A tryptophan on a β-strand, with aromatic residues on neighbouring loops and helices, marks the site considered here on the ribosomal silencing factor RsfS from Epsilonproteobacteria. The binder was a nanobody, numbered sequentially rather than by an antibody scheme. Nothing here was measured: all structures and outcomes are predictions.

Target sequence: MGIEKRAKRIKEVIEDKKGENVEIIDTSKGDYFVDRVIVGTSLSDRHTAALLDHLKEKLKPEGEEFLKVQEGEEWIVIDLGDILIHLMTDAYRQKYRIEDFLKELMSGKNE

Starting nanobody: QVQLVESGGGLVQPGRSLRLSCAASGYDISDNGDAWYRQAPGKQRELVASIFPNNITQYADSVKGRFTISRDNGKNTVYLQMNSLKPEDTAVYYCNVRGLKYWGQGTQVTVSS

Predicted complex (target, then binder):
């Protein structure tokens, strides 16, 4: 399965468990460690953990390897090798603006 | 004005260690990610390590287990601890933070006997 289809599948899995505002960022031209970054909004720290469990349940049988998982109460990061997934409460998503950081990094490189 | 100043490079023998520093001014690193890149002569610049605001780190496969990225928010400084250095690590090392559209001069690391 190509990376575009895998990223779309991951977005669907997050949305199925009621993750919100799921965005897929193409980082392949930005010389980043991964080719896609996915950011999804959770409703609470409990929901953030539930999204992680749901992703493991659905994606591991489909062949995804969870190489590294960093768990925080309001922010979980999942490394699948070529895809990073950020699950964040809305408060943390607004505070850290990870999407803006990645876009700025890639934009600065293209100058 | 935002500035990043890399330092700590030098000439070392294989197997030795160096610690690079990236001092930021005009910019607060505590709420932003940061990264180290390197460029060897005749090669493209490559991403070596990154650190997110929540302190999650990632590394290029060629440096995993040998390099450690970290930061000191009180000093507004990001570090790269480079252990077990190899000749293949010879390059100019650069740091870059959110919003910068150009690169500094970097710091030269040369690993040679």

## Trial 1: S50L and T57D

With S50L and T57D in CDR2, the nanobody ranked higher than the starting design, which could not be placed reliably on RsfS. Leu50 lay against the target's Tyr32 and Phe101, while Asp57 formed a salt bridge with target Lys68 and a hydrogen bond to Gln70. Either the added hydrocarbon or the complementary charge could have helped. Both mutations were kept.

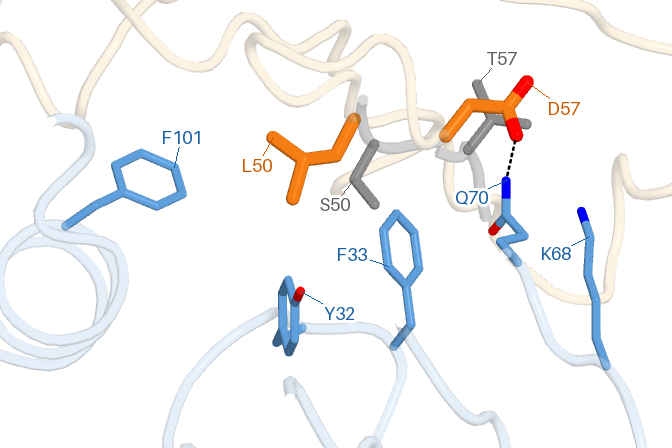
S50L and T57D near target Tyr32, Lys68, Gln70 and Phe101, with old side chains gray, new ones orange and target residues blue. Throughout, dashed lines are the polar contacts of just the one model drawn; the text follows the consensus of the predictions, so the two can differ.

## Trial 2: L50F and F52I

The CDR2 pair L50F and F52I was expected to reduce affinity sharply. Leu50 had contacted target Tyr32 and Phe101, and Phe52 had met His86 and Ile98, but the variant had no dependable placement. Both positions stayed hydrophobic, which suggested that shape mattered too.

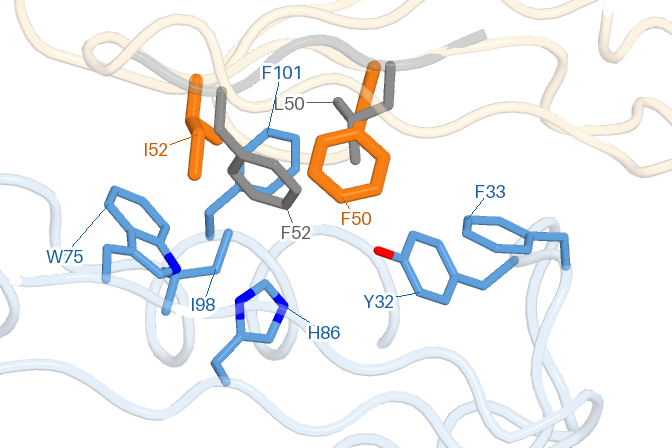
L50F and F52I with target Tyr32, His86, Ile98 and Phe101.

## Trial 3: R98K and L100E

R98K and L100E, in CDR3, left the ranking about level and were not kept. Arg98 had hydrogen-bonded to the backbone of target Tyr96, close to the like charge of Arg97; lysine only grazed Phe101. Leu100 had brushed target Lys109, whereas glutamate sat near Glu104. One possible repulsion had apparently replaced another.

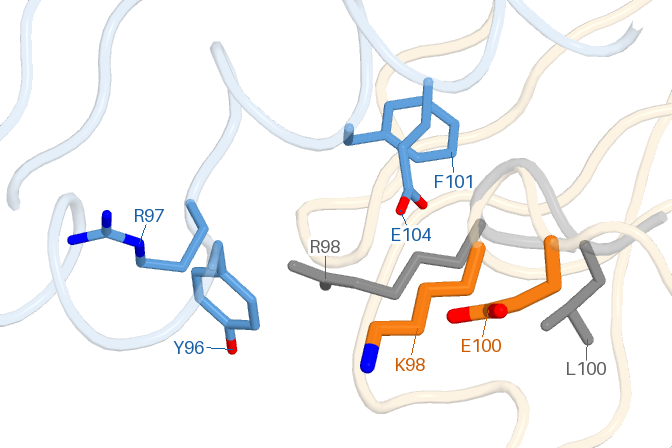
R98K and L100E with target Tyr96, Arg97, Phe101 and Glu104.

## Trial 4: I56K

I56K in CDR2 ranked far lower than the best design so far. Ile56 had rested against target Gln70 and Val77, and with lysine the binding geometry became uncertain. A charged group, costly to strip of water, probably suited this patch poorly.

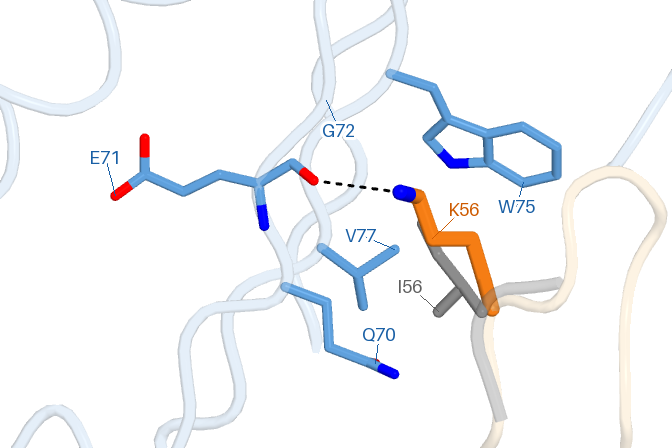
I56K with target Gln70, Trp75 and Val77.

## Trial 5: F52V and Q58Y

Combining F52V and Q58Y in CDR2 brought a large drop in predicted affinity. Phe52 had contacted target His86 and Ile98, while Gln58 had hydrogen-bonded to Tyr32 and lain against Phe33. No credible complex remained. Valine may have been too small, or tyrosine too bulky.

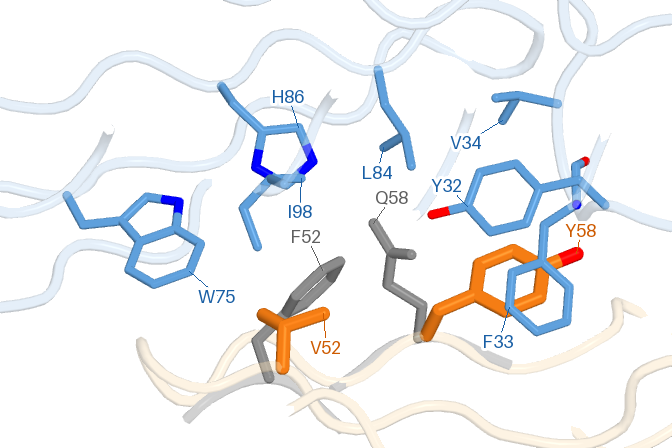
F52V and Q58Y laid onto the earlier design's pose, with target Tyr32, Phe33, His86 and Ile98.

## Trial 6: P53R and L100F

P53R in CDR2 with L100F in CDR3 ranked much lower. Pro53 had nestled against target Trp75 and Tyr96, whereas Leu100 had only skimmed Lys109. The variant could not be positioned reliably. Losing proline's compact, rigid ring was the likelier cause, though it was not tested alone.

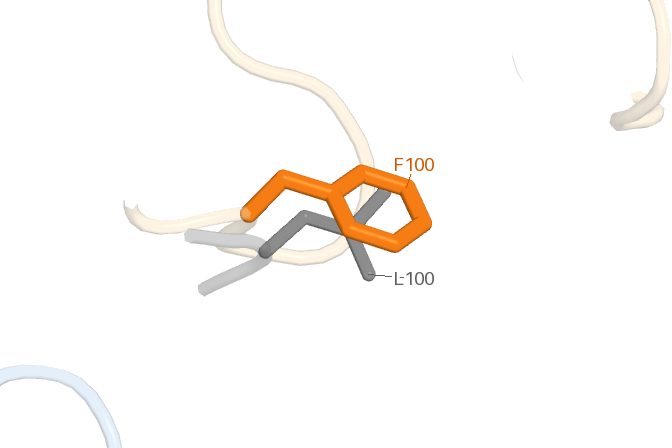
L100F laid onto the earlier design's pose, with no target residue close enough to draw.

## Trial 7: N54R and Y59V

The CDR2 mutations N54R and Y59V were expected to reduce affinity greatly. Asn54 had leaned on target Trp75, and Tyr59 had made slight contact with Phe33; afterwards the placement was unresolved. Arginine may have crowded the site, or valine may have supported the binder's own strand less well.

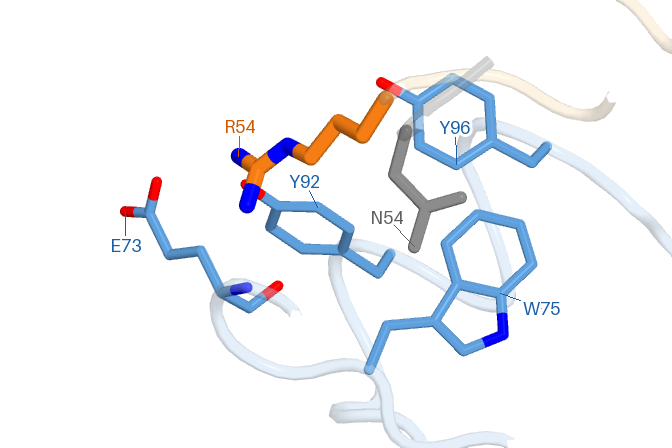
N54R laid onto the earlier design's pose, with target Glu73, Trp75, Tyr92 and Tyr96.

## Trial 8: F52S

F52S alone ranked far lower. With a small hydroxyl side chain replacing the ring that had met target His86 and Ile98, no convincing arrangement emerged. This isolated the importance of Phe52 and suggested that its loss had contributed in trials 2 and 5.

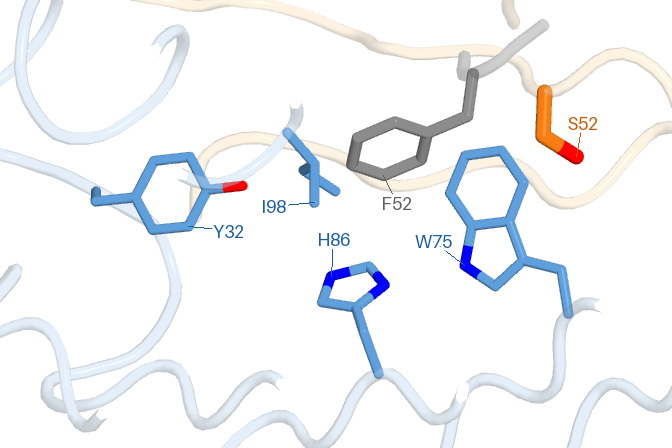
F52S with target Tyr32, Trp75, His86 and Ile98.

## Trial 9: N54G

Predicted affinity hardly moved with N54G, which was not adopted. Glycine gave up the contact with target Trp75, while binder Arg98 gained a hydrogen bond to the backbone of target Arg97. The asparagine side chain seemed dispensable, so its removal alone was unlikely to explain trial 7.

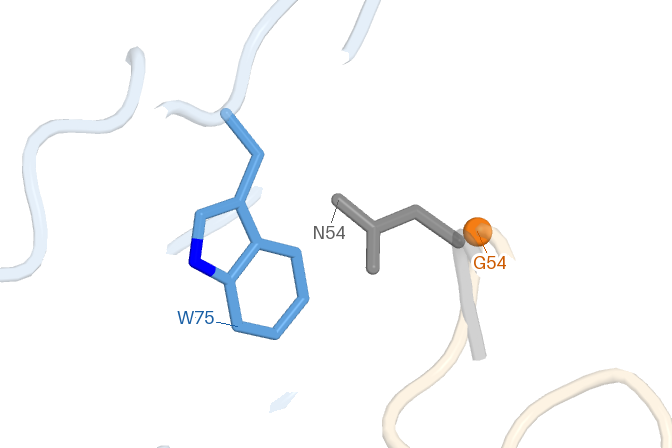
N54G beside target Trp75.

## Trial 10: G33Y and Q58L

G33Y in CDR1 and Q58L in CDR2 were together expected to enhance affinity greatly. Where Gly33 had made no lasting contact, the binder's Tyr33 reached target Trp75, Ile98 and Phe101 and hydrogen-bonded to the Tyr96 backbone. Leu58 gave up glutamine's hydrogen bond to target Tyr32, retained Phe33 and added Leu84. The binder's Asp31 also gained a salt bridge to target Lys95, plus a hydrogen bond and packing with Tyr96.

Fuller burial of nonpolar surface plausibly explained the gain, although neither mutation could be credited separately. Both were carried forward.

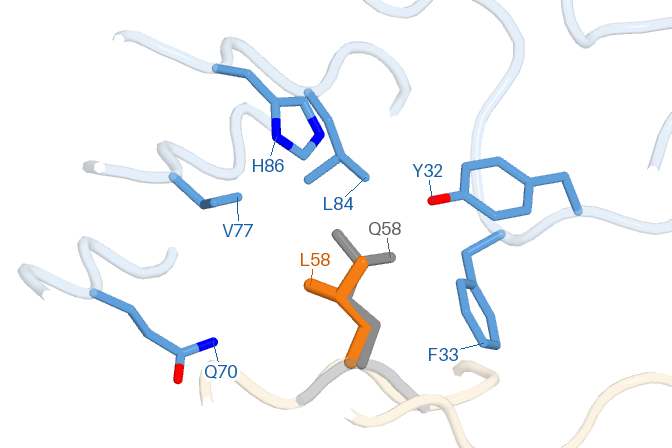
Q58L with target Tyr32, Phe33, Val77 and Leu84.

## Trial 11: L50G

L50G ranked lower than the new best design. Leucine had spanned target Tyr32, Phe33 and Phe101; glycine merely brushed Phe33. Despite new contacts elsewhere, the binder's Asp31 and Tyr33 lost their hydrogen bonds to target Tyr96. Leu50 appeared to fill an aromatic hollow and help seat CDR1.

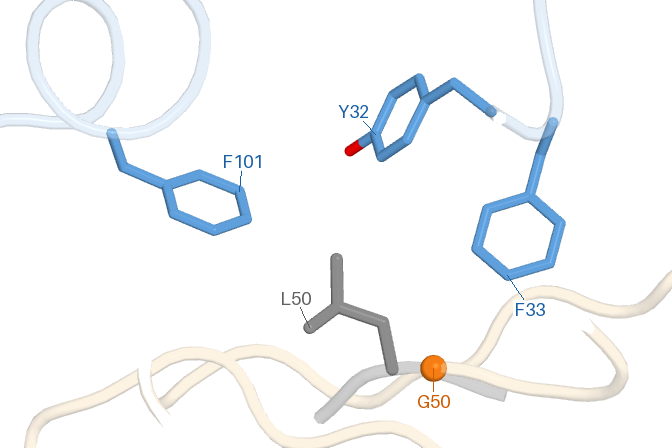
L50G with target Tyr32, Phe33 and Phe101.

## Trial 12: D31V and I56L

D31V in CDR1 with I56L in CDR2 ranked about the same and was set aside. Leu56 preserved isoleucine's contacts with target Gln70 and Val77. Val31 lost the salt bridge to target Lys95 and the hydrogen bond to Tyr96, which it now only grazed. Those polar links may have been worth little, perhaps because water competes for the same groups.

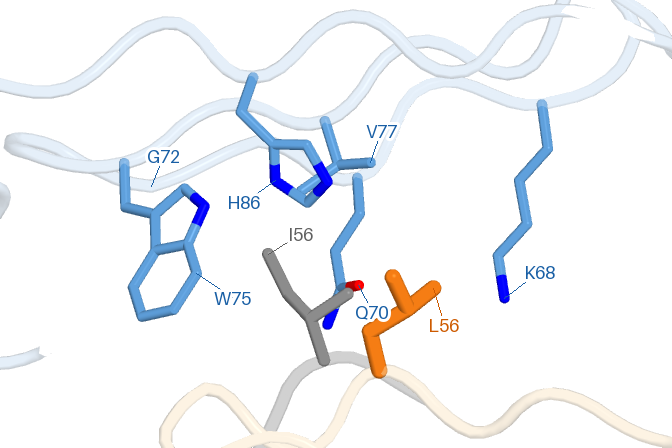
I56L with target Gln70, Trp75 and Val77.

## Trial 13: L50H and F52Y

L50H and F52Y were expected to reduce affinity steeply. His50 kept leucine's three aromatic partners, and Tyr52 kept target His86 and Ile98 while exchanging Trp75 for Tyr32. Both new side chains hydrogen-bonded to target Tyr32, while the binder's Tyr33 lost contact with Trp75. The added bonds perhaps failed to repay the cost of burying polar atoms.

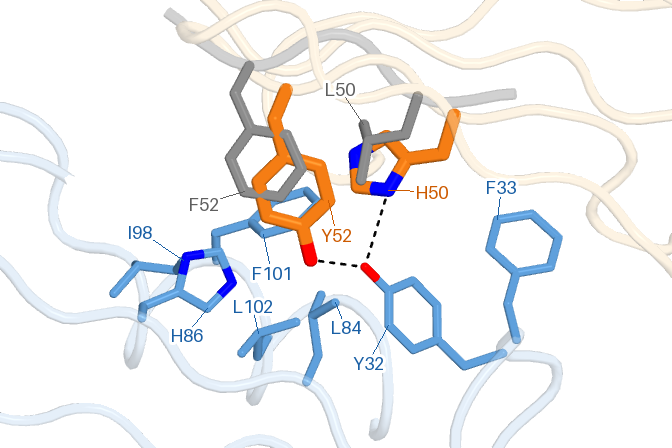
L50H and F52Y with target Tyr32, Phe33, His86, Ile98 and Phe101.

## Trial 14: L58D and Y102N

L58D in CDR2, paired with Y102N in CDR3, ranked lower. Asp58 still touched target Phe33 but lost Leu84, and the binder's Tyr33 lost target Trp75 and Ile98. Binder position 102 had no persistent contact before or after, making a carboxylate on a hydrophobic patch the more plausible culprit.

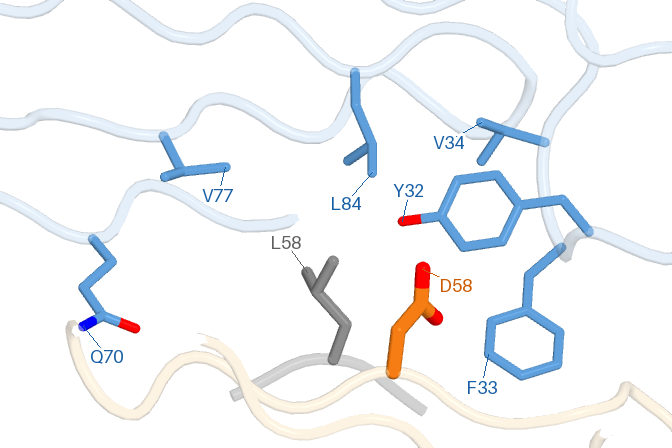
L58D with target Phe33, Val77 and Leu84.

## Trial 15: N54G and L58M

N54G with L58M left expected affinity essentially unchanged, and neither was retained. Gly54 again relinquished target Trp75, while Met58 covered Phe33 and Leu84 as leucine had. Position 58 seemed to accept another nonpolar chain of similar size.

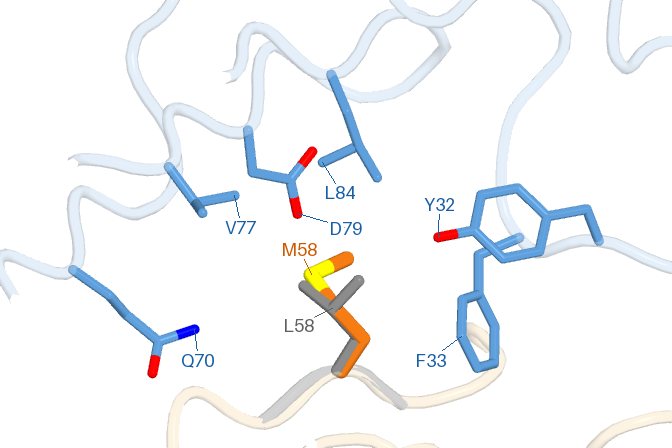
L58M with target Phe33, Val77 and Leu84.

## Trial 16: N54D and K101Y

The variant carrying N54D in CDR2 and K101Y in CDR3 ranked lower. Asp54 stayed against target Trp75. The binder's Lys101 had touched target Glu111, whereas tyrosine contacted and hydrogen-bonded to Lys109. Less favorable electrostatics were possible, but the contacts did not settle the cause.

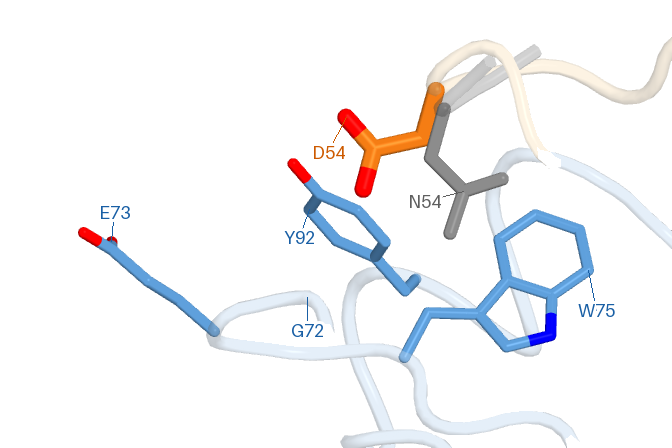
N54D with target Glu73, Trp75 and Tyr92.

## Trial 17: R98W

R98W in CDR3 was expected to enhance affinity and was kept. Arginine had by now only skimmed target Tyr96 and Phe101. Tryptophan lay across target Arg97, Asp100, Phe101 and Glu104, hydrogen-bonding to the last, and the binder's framework Trp103 gained contact with target Glu111. A few contacts elsewhere lapsed, including a salt bridge from binder Lys64 to target Asp79. The broad indole probably covered this helical surface better than arginine, or the lysine of trial 3.

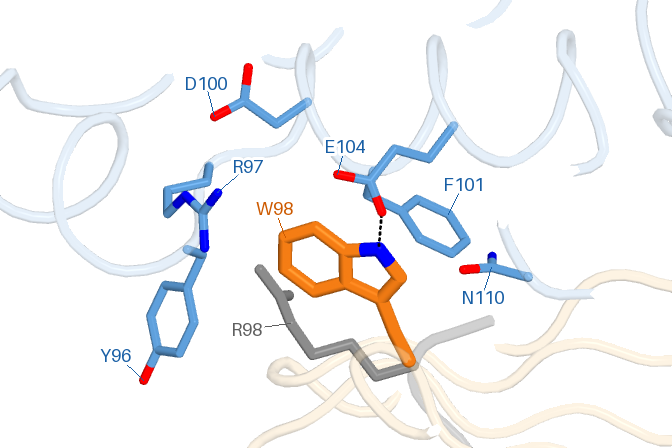
R98W with target Arg97, Asp100, Phe101 and Glu104.

## Trial 18: D28T and N32R

D28T and N32R, both in CDR1, ranked far below the best design so far. Neither original residue had contacted RsfS consistently, yet the variant lacked a trustworthy placement. The contacts offered no explanation; altered loop shape or charge was one possibility.

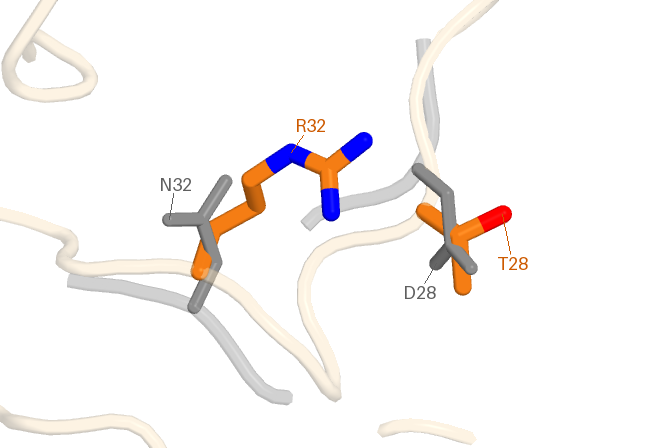
D28T and N32R laid onto the earlier design's pose, with no target residue close enough to draw.

## Trial 19: D28T and F52L

Predicted affinity fell heavily with D28T in CDR1 and F52L in CDR2. Position 28 remained out of contact. Phe52 had touched target Trp75 and His86, but leucine reached only Trp75. The nanobody shifted, and its Asp31 lost the polar links to target Lys95 and Tyr96. The missing ring fitted earlier results at position 52, although D28T, also present in trial 18, could not be cleared.

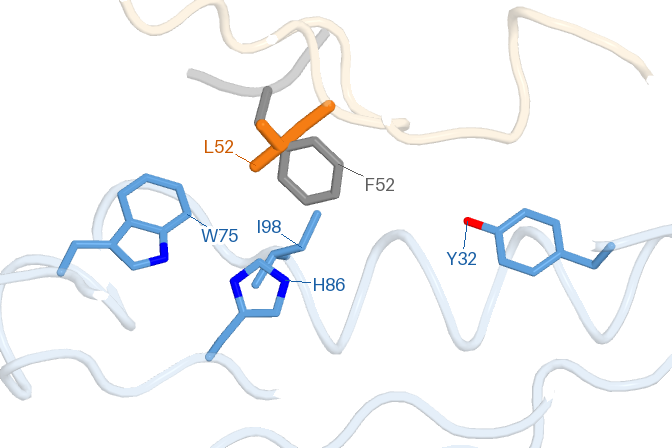
F52L with target Tyr32, Trp75, His86 and Ile98.

## What the target wants from a binder

The best design overall came from trial 17 and carried G33Y, S50L, T57D, Q58L and R98W. It ranked far higher than the start and had a confidently predicted interface.

Final nanobody: QVQLVESGGGLVQPGRSLRLSCAASGYDISDNYDAWYRQAPGKQRELVALIFPNNIDLYADSVKGRFTISRDNGKNTVYLQMNSLKPEDTAVYYCNVWGLKYWGQGTQVTVSS

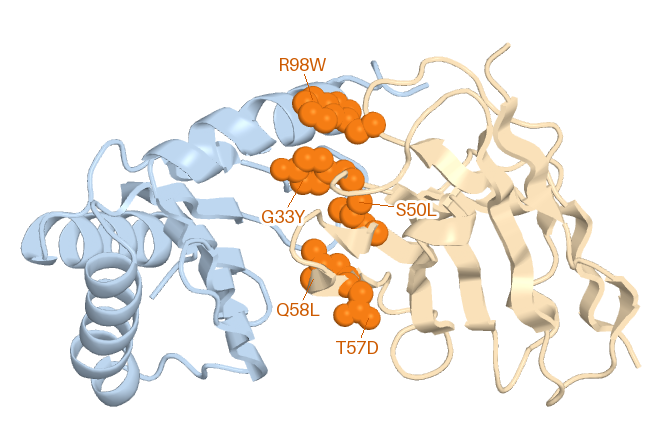
The final complex, with RsfS pale blue, the nanobody pale orange and side chains differing from the start as orange spheres.

The predictions favored a closely fitted nonpolar surface centred on CDR2. Phe52 met target Trp75 and His86, and every variant replacing it ranked far lower. Leu50 filled the space by target Tyr32, Phe33 and Phe101, and Pro53 sat against Trp75 and Tyr96. Position 56 suited isoleucine or leucine beside target Val77, and position 58 leucine or methionine beside Phe33 and Leu84.

Around this core, the favored design used the large rings of Tyr33 and Trp98, each combining packing with a hydrogen bond, and paired Asp57 with target Lys68. The side chains of binder Asp31 and Asn54 appeared less essential.

The predictions disfavored shrinking positions 50 or 52 and placing lysine at 56. From paired mutations, they also cautioned against polar rings at 50 and 52, aspartate at 58, arginine at 53 or 54, and treating CDR1 residues as freely changeable because they made no contact.